Side-chain replacements in a nanobody directed at a bacterial DUF86 domain-containing protein

The surface that the binder covers on its target, a bacterial DUF86 domain-containing protein, is largely helical. Stretches near the two ends of the chain together present a patch of leucine and isoleucine side chains, accompanied by glutamates, lysines and uncharged polar residues. The binder is a nanobody (VHH) of 116 residues. All structures and outcomes described here are computed, and none is measured experimentally.

Target sequence: MPDLEIIEKRIASFIEDLQNLKKYQNVTAEDIKKDKDILWILERGIYLLIQNLLDMLAHIVSADFNEKWDSYSDINEILVKHSMITEEDKMVLNQMAGFRNRLSHEYLSLDTNVLINIINNRLTDFSKFLLIIKNYCNL

Starting binder sequence: QLQLVESGGGLVQAGGSMRLSCAASGSISRYAMGWHRQAPGKQRELVAAIFRRATAYDDSVKGRFTISRDNTKNTVYLQMNSLKVEDTAVYYCARDGVDDWDFDYWGQGTQVTVSS

The predicted pose of the binder on its target:
């Protein structure tokens, strides 16, 4: 059984971060050009959402599945193996893990339009996985 | 449907304290609850959230505000200490929706005015 206090704390933090990012729905590349603080907010917010989500999944794997893992990709494979997520879900989570890695590397080029697309069109992916975690933990 | 009714707002001097209450007409225990505020001319913003016993706060209120809940009374509270003029806003209680972790259910709001 995962530590529900840890999961609950991460869910509360996730909700706050998600709400803060939703304030920037409809942001344009022009808005970011005019105010670089928006770029910082988007990058930090998306990084924190992904990190929080993947860390909750890693905690579940360690607590309930007792399998060794070295990367978030390993976590996602284990989650499929145990039928907590689908193969399609794994693909999305692996994309999230890859994007998190890009956000942590200052010298890697990152298309601002990818950030804009995530804010405008992909926040529901995070909500879906948070719901999967909530239901798995019976919260 | 679910109704949320805020109370406890009013006028307070800077440095003072105030407690807001939010009574829900149905169970809130399995949902995230939040306090949001909207200052004149600004977007509504999340101030504090609670899920089960866990809480999260906007940086501007950390250490000053405390969200809590009483599930037996279906009530959520916001204790506001060390109030600043910048805290002046209409405060809204909200509950998350089922599908999207967005706040879909809103109270009418209660005015909090902090005078210098």
């Amino acid at each position: 059984m995962p530590d529900l206090e840890i999961i609950e704390k991460r869910i509360a933090s996730f909700i706050e971060d998600l709400q803060n990012l939703k304030k920037y729905q409809n942001v344009t590349a022009e808005d970011i050009k005019k105010d670089k603080d928006i770029l910082w907010i988007l990058e930090r917010g998306i990084y924190l959402l992904i990190q929080n989500l993947l860390d909750m999944l890693a905690h579940i794997v360690s607590a309930d599945f007792n399998e060794k893992w070295d990367s978030y990709s390993d976590i996602n494979e284990i989650l499929v193996k145990h039928s907590m997520i689908t193969e399609e879900d794994k693909m999305v989570l692996n994309q999230m893990a890859g994007f998190r890695n890009r956000l942590s590397h200052e010298y890697l080029s990152l298309d601002t339009n990818v950030l804009i697309n995530i804010i405008n069109n992909r926040l529901t992916d995070f909500s879906k996985f948070l719901l999967i975690i909530k239901n798995y933990c019976n919260l | 449907q679910l109704q949320l009714v805020e109370s406890g707002g009013g006028l307070v001097q800077a440095g003072g304290s105030m407690r807001l209450s939010c009574a829900a007409s149905g169970s809130i225990s399995r949902y995230a609850m939040g306090w949001h505020r909207q200052a004149p001319g600004k977007q509504r913003e999340l101030v504090a959230a609670i899920f089960r016993r866990a809480t999260a706060y906007d940086d501007s209120v950390k250490g000053r505000f405390t969200i809590s809940r009483d599930n037996t009374k279906n009530t959520v509270y916001l204790q506001m200490n060390s109030l600043k003029v910048e805290d002046t806003a209409v405060y809204y209680c909200a509950r998350d929706g089922v599908d999207d972790w967005d706040f879909d259910y809103w109270g009418q709001g209660t005015q909090v005015t902090v005078s210098s």

Numbering runs sequentially along each chain and follows no antibody scheme. In the starting design, Arg30 of the binder's CDR1 loop hydrogen-bonds to target Lys134 and Leu139. In CDR2, Phe51 lies against target Glu8, Ile11, Lys134 and Leu139, while Arg52 forms a salt bridge with that same Glu8. In CDR3, Trp101 covers target Ile11, Ile15, Ser127, Leu130 and Lys134, Asp102 pairs with target Lys22, and Phe103 rests on target Ile15 and Gln19. Each round modifies the running best, which is initially this design.

1. With R30V, W101Y and F103S, the predicted association of the binder with the target deteriorates sharply. The replacements remove the arginine of CDR1 and shrink both aromatic side chains that cover target Ile15. The variant cannot be placed reliably, so its contacts are unknown. Loss of nonpolar burial is a plausible cause, although no single replacement can be blamed.

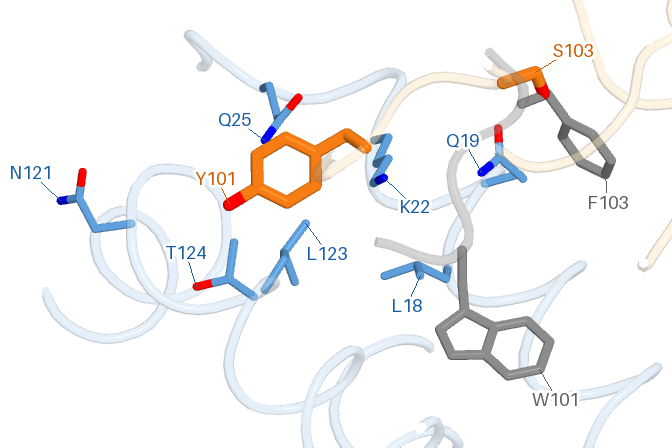
W101Y and F103S laid onto the earlier pose near target Leu18, Gln19, Lys22 and Leu123, with old side chains gray, new ones orange and target residues blue. Here and below, any dashes link polar atoms that lie close in one sampled model; the text goes by what most predictions agree on, which may be fewer bonds.

2. A56Y: computed binding deteriorates greatly versus the running best. Binder Ala56, in CDR2, holds its methyl group against target Ala12 and Glu16. The tyrosine variant has no dependable bound arrangement, which suggests that so large a ring is hard to accommodate beside this helix.

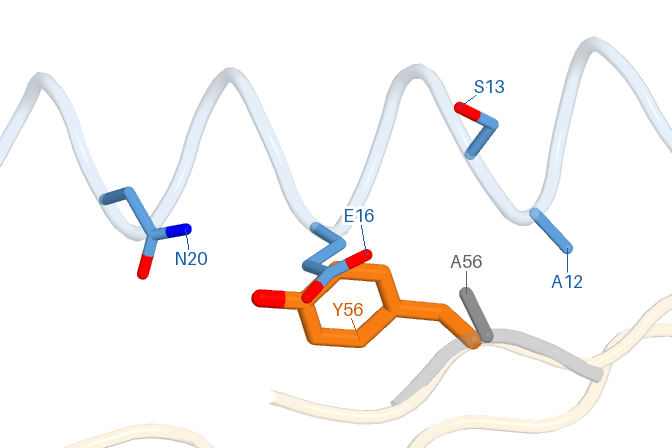
A56Y superimposed on the earlier pose, beside target Ala12, Ser13, Glu16 and Asn20.

3. With R30E, A49Y and F103Q, the expected affinity of the binder for the target falls steeply. Binder position 30 reverses its charge near the target's C-terminal Leu139. Binder Ala49, which only grazes target Ile15, becomes bulky, and the ring over target Ile15 and Gln19 gives way to a polar amide. Any of these could contribute, and the modelled complex is too uncertain to distinguish among them.

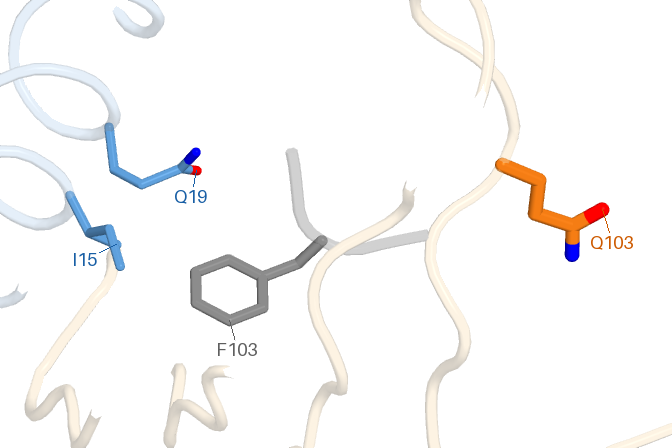
F103Q laid onto the earlier pose, with target Ile15 and Gln19.

4. Per the model, D102Y probably impairs recognition of the target severely. Binder Asp102 forms a salt bridge with target Lys22 and a hydrogen bond with target Gln19. No reliable placement emerges for the variant, but a neutral tyrosine cannot preserve the ion pair, so the carboxylate appears to matter.

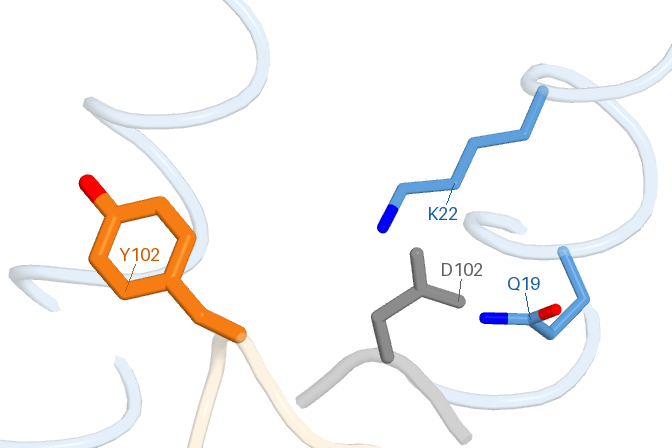
D102Y overlaid on the earlier pose, next to target Gln19 and Lys22.

5. Assessed with V98D, D99N and W101V, the binder is predicted to outperform the running best by a wide margin. In place of the broad tryptophan contact, binder Val101 fits against target Ile15, Leu130 and Leu131, and its backbone hydrogen-bonds to that of target Ser127. Binder residues 98 and 99 remain at the fringe. Elsewhere, binder Asp96 gains a salt bridge to target Lys134, and binder Arg30 and Gln43 gain hydrogen bonds to target Asn138 and Lys23, respectively, while binder Asp58 and Asp100 lose backbone hydrogen bonds. The smaller valine may let CDR3 settle closer, but its effect is not isolated. All three replacements are carried forward.

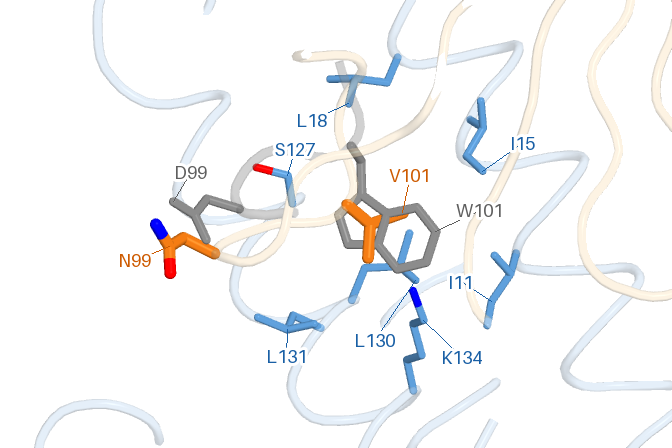
W101V and D99N, with target Ile15, Ser127, Leu130, Leu131 and Lys134.

6. With F51Y, D100V and F103E, the modelled association deteriorates markedly, and no trustworthy complex is obtained. Binder Phe51 acquires a hydroxyl in a partly nonpolar site, and binder Asp100, which hydrogen-bonds to target Ser127, loses its polar side chain. A charge also replaces the ring beside target Ile15. Each change could mismatch the polarity of its surroundings.

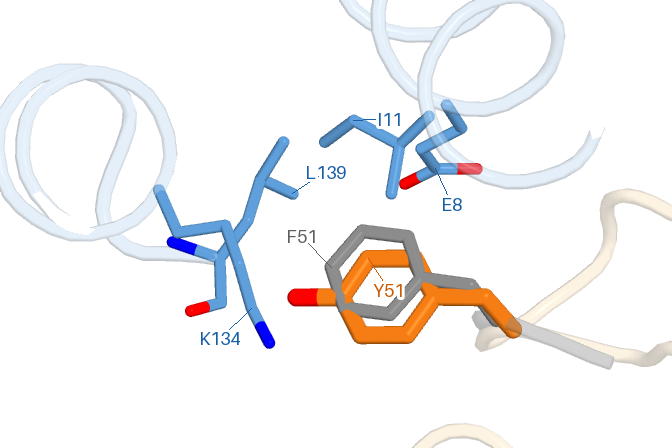
F51Y among target Glu8, Ile11, Lys134 and Leu139.

7. D98M: predicted binding deteriorates heavily versus the running best. Both aspartate and methionine merely brush target Leu131, so direct contacts do not explain the result. Binder Arg30 loses its hydrogen bonds to target Lys134, Asn138 and Leu139, while binder Glu45 gains a salt bridge to target Lys23. This pattern hints at an indirect effect on how the nanobody sits.

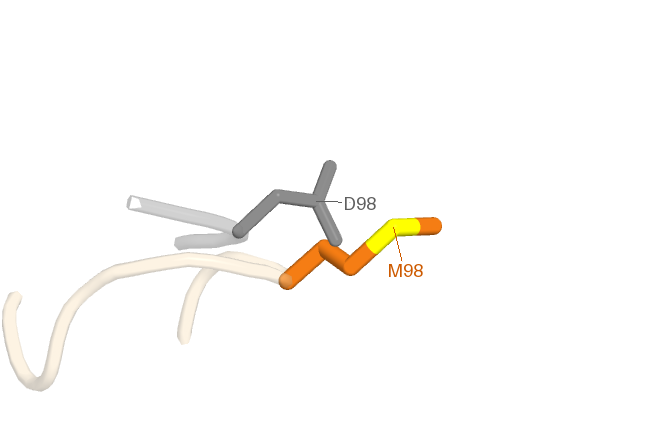
D98M, with no target residue near enough to be drawn.

8. With G97S, the computed affinity falls substantially. Neither residue at this CDR3 position keeps in contact with the target. Nevertheless, binder Asp96 loses its salt bridge to target Lys134, and binder Arg30 its bonds to target Lys134 and Asn138, although binder Val101 gains contacts. Glycine permits backbone angles that are unfavorable for serine, and the loop may depend on them.

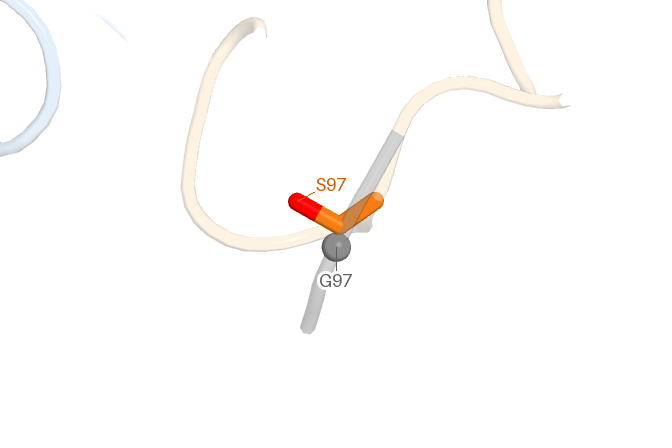
G97S, with no target residue within drawing distance.

9. Per the model, A32G probably impairs recognition to a large degree. Binder Ala32, in CDR1, makes only marginal contact with target Ile15, and glycine makes none that persists. Hydrogen bonds from binder Arg30 to target Asn138 and from binder Asp100 to target Ser127 also disappear. Since the direct loss is small, the methyl group may serve mainly to support the binder's own loops.

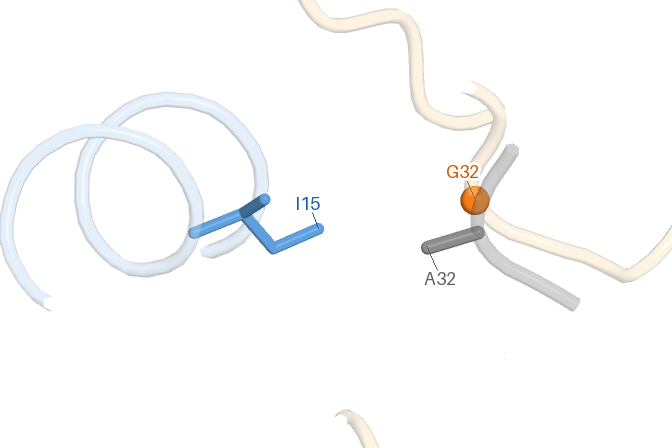
A32G beside target Ile15.

10. Assessed with D58E, the binder is expected to perform much like the running best. Binder Asp58 lies close to the like charge of target Glu16, whereas the longer glutamate scarcely contacts that residue. The negative charge is retained, which may explain the similar outcome, and Asp58 stays.

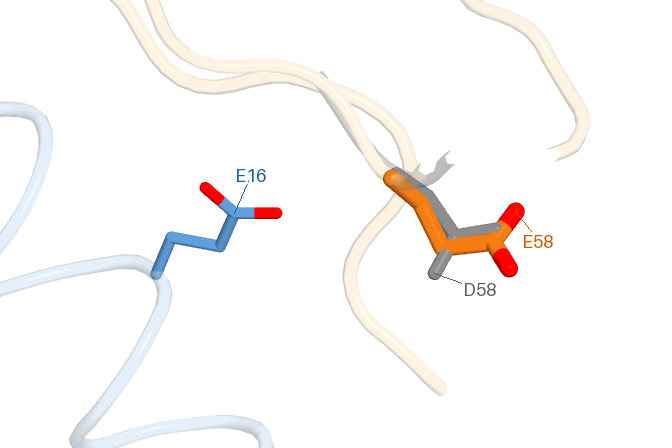
D58E beside target Glu16.

11. With A49F, R52N and A56R, the predicted association deteriorates. Binder Phe49 reaches target Ala12, Ile15 and Glu16, and binder Arg56 adds a salt bridge to Glu16. However, binder Asn52 offers target Glu8 a hydrogen bond in place of a salt bridge, and the framework residues Gln43 and Leu46 each lose an interaction. The added bulk may disturb the fit more than its new contacts repay.

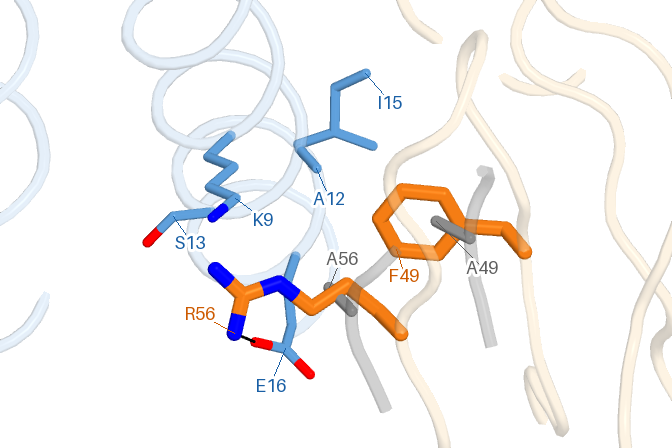
A56R and A49F, with target Ala12, Ser13, Ile15 and Glu16.

12. D96L: modelled binding improves over the running best. Binder position 96 exchanges its salt bridge with target Lys134 for nonpolar contact with target Ile15. Other CDR3 contacts rearrange: Asn99 makes a backbone hydrogen bond to target Ser127, Asp100 meets target Leu130 and pairs with Lys134, and Val101 lies against target Leu18, Leu123 and Thr124. Better burial of the nonpolar patch plausibly outweighs the losses, which include hydrogen bonds from binder Arg30 and the salt bridge of binder Arg52. The replacement is carried forward.

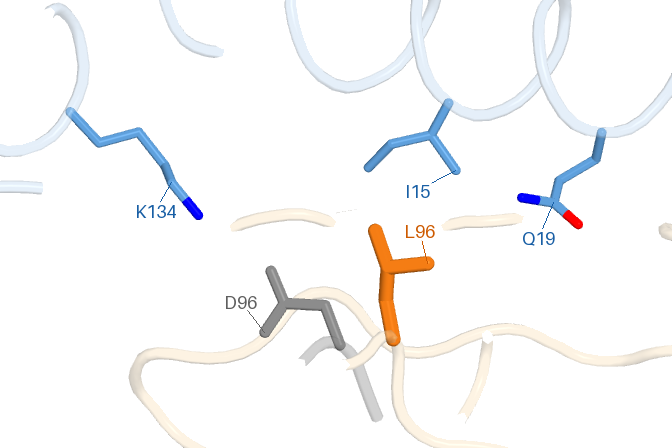
D96L, with target Ile15, Gln19 and Lys134.

13. With R52H, A56H and F103T, the expected affinity falls sharply. Binder His52 keeps the contacts with target Glu8 and Leu139, and binder His56 adds hydrogen bonds to target Glu16 and the backbone of Ser13. Binder Thr103, however, no longer rests on target Gln19, and binder Asn99 loses its bond to target Ser127. The missing ring, crowding at position 56, or both may be responsible.

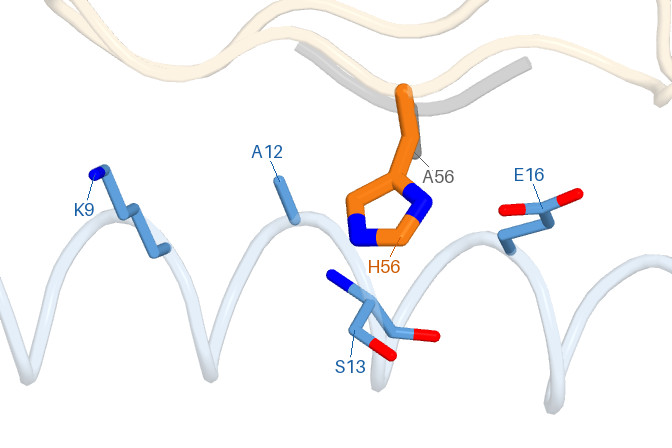
A56H, with target Lys9, Ala12, Ser13 and Glu16.

14. Per the model, the combination of A49Y, F51W and F103P probably impairs recognition greatly. Binder Tyr49 hydrogen-bonds to the target backbone at Ala12 and Glu16, binder Trp51 keeps the neighbors of the phenylalanine, and binder Pro103 has no lasting contact. The nanobody shifts, losing framework contacts with target Lys23 and Glu16. Larger rings in CDR2 may displace it, and proline may distort CDR3.

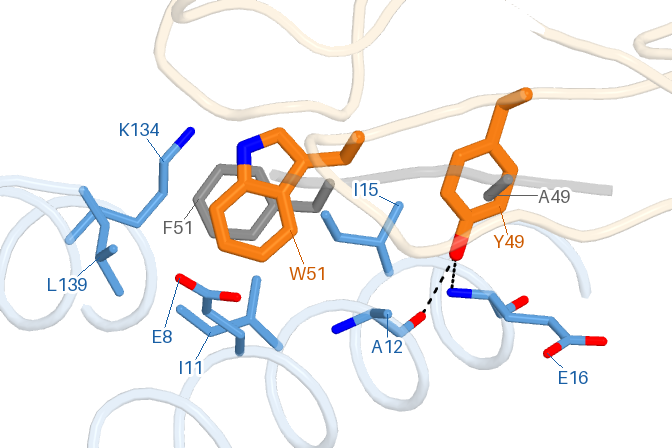
F51W and A49Y, with target Glu8, Ile11, Ala12, Ile15, Glu16, Lys134 and Leu139.

15. Assessed with N99T, the binder is predicted to underperform the running best. The backbone hydrogen bond to target Ser127 survives, and binder Arg52 regains its salt bridge to target Glu8. Binder Val101, however, loses its hydrogen bond to target Lys22 and its contact with target Thr124. The β-branched threonine perhaps favors a less suitable loop shape.

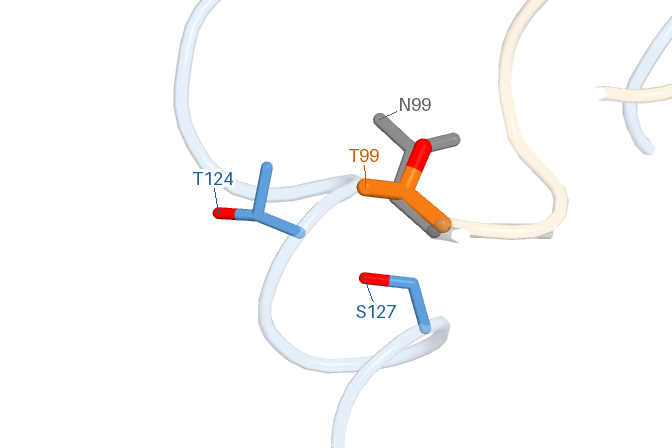
N99T, with target Thr124 and Ser127.

The best design overall is that of round 12. It carries D96L, V98D, D99N and W101V, and its predicted binding is far better than that of the starting design.

Final binder sequence: QLQLVESGGGLVQAGGSMRLSCAASGSISRYAMGWHRQAPGKQRELVAAIFRRATAYDDSVKGRFTISRDNTKNTVYLQMNSLKVEDTAVYYCARLGDNDVDFDYWGQGTQVTVSS

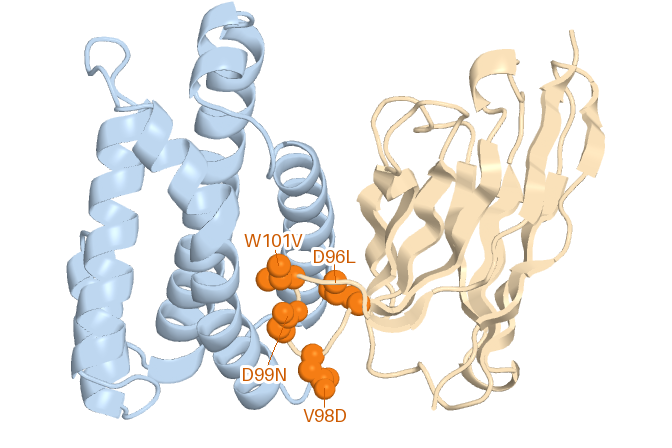
The whole final complex, with the target pale blue, the binder pale orange and the side chains that differ from the start as orange spheres.

The predictions favor a binder that covers the target's nonpolar patch with aliphatic CDR3 side chains: Leu96 on target Ile15, and Val101 on target Leu18 and Leu123. Nearby, they favor acidic residues at binder positions 100 and 102, facing target Lys134 and Lys22. Binder Phe51 and Phe103 supply aromatic contacts, and framework Gln43 and Leu46 extend the interface. Of these positions, only 96 and 102 are tested individually, so the other preferences are less certain.

The predictions also favor keeping binder Ala32, Gly97, Asp98 and Asn99, probably for loop shape, while position 58 accepts either acidic residue. They disfavor tyrosine at binder position 56 or 102, as well as every tested combination that enlarges Ala49 or Ala56 or replaces Phe103. Extra bulk against the target helix bearing Ala12 and Glu16 therefore seems best avoided, even where it creates new contacts.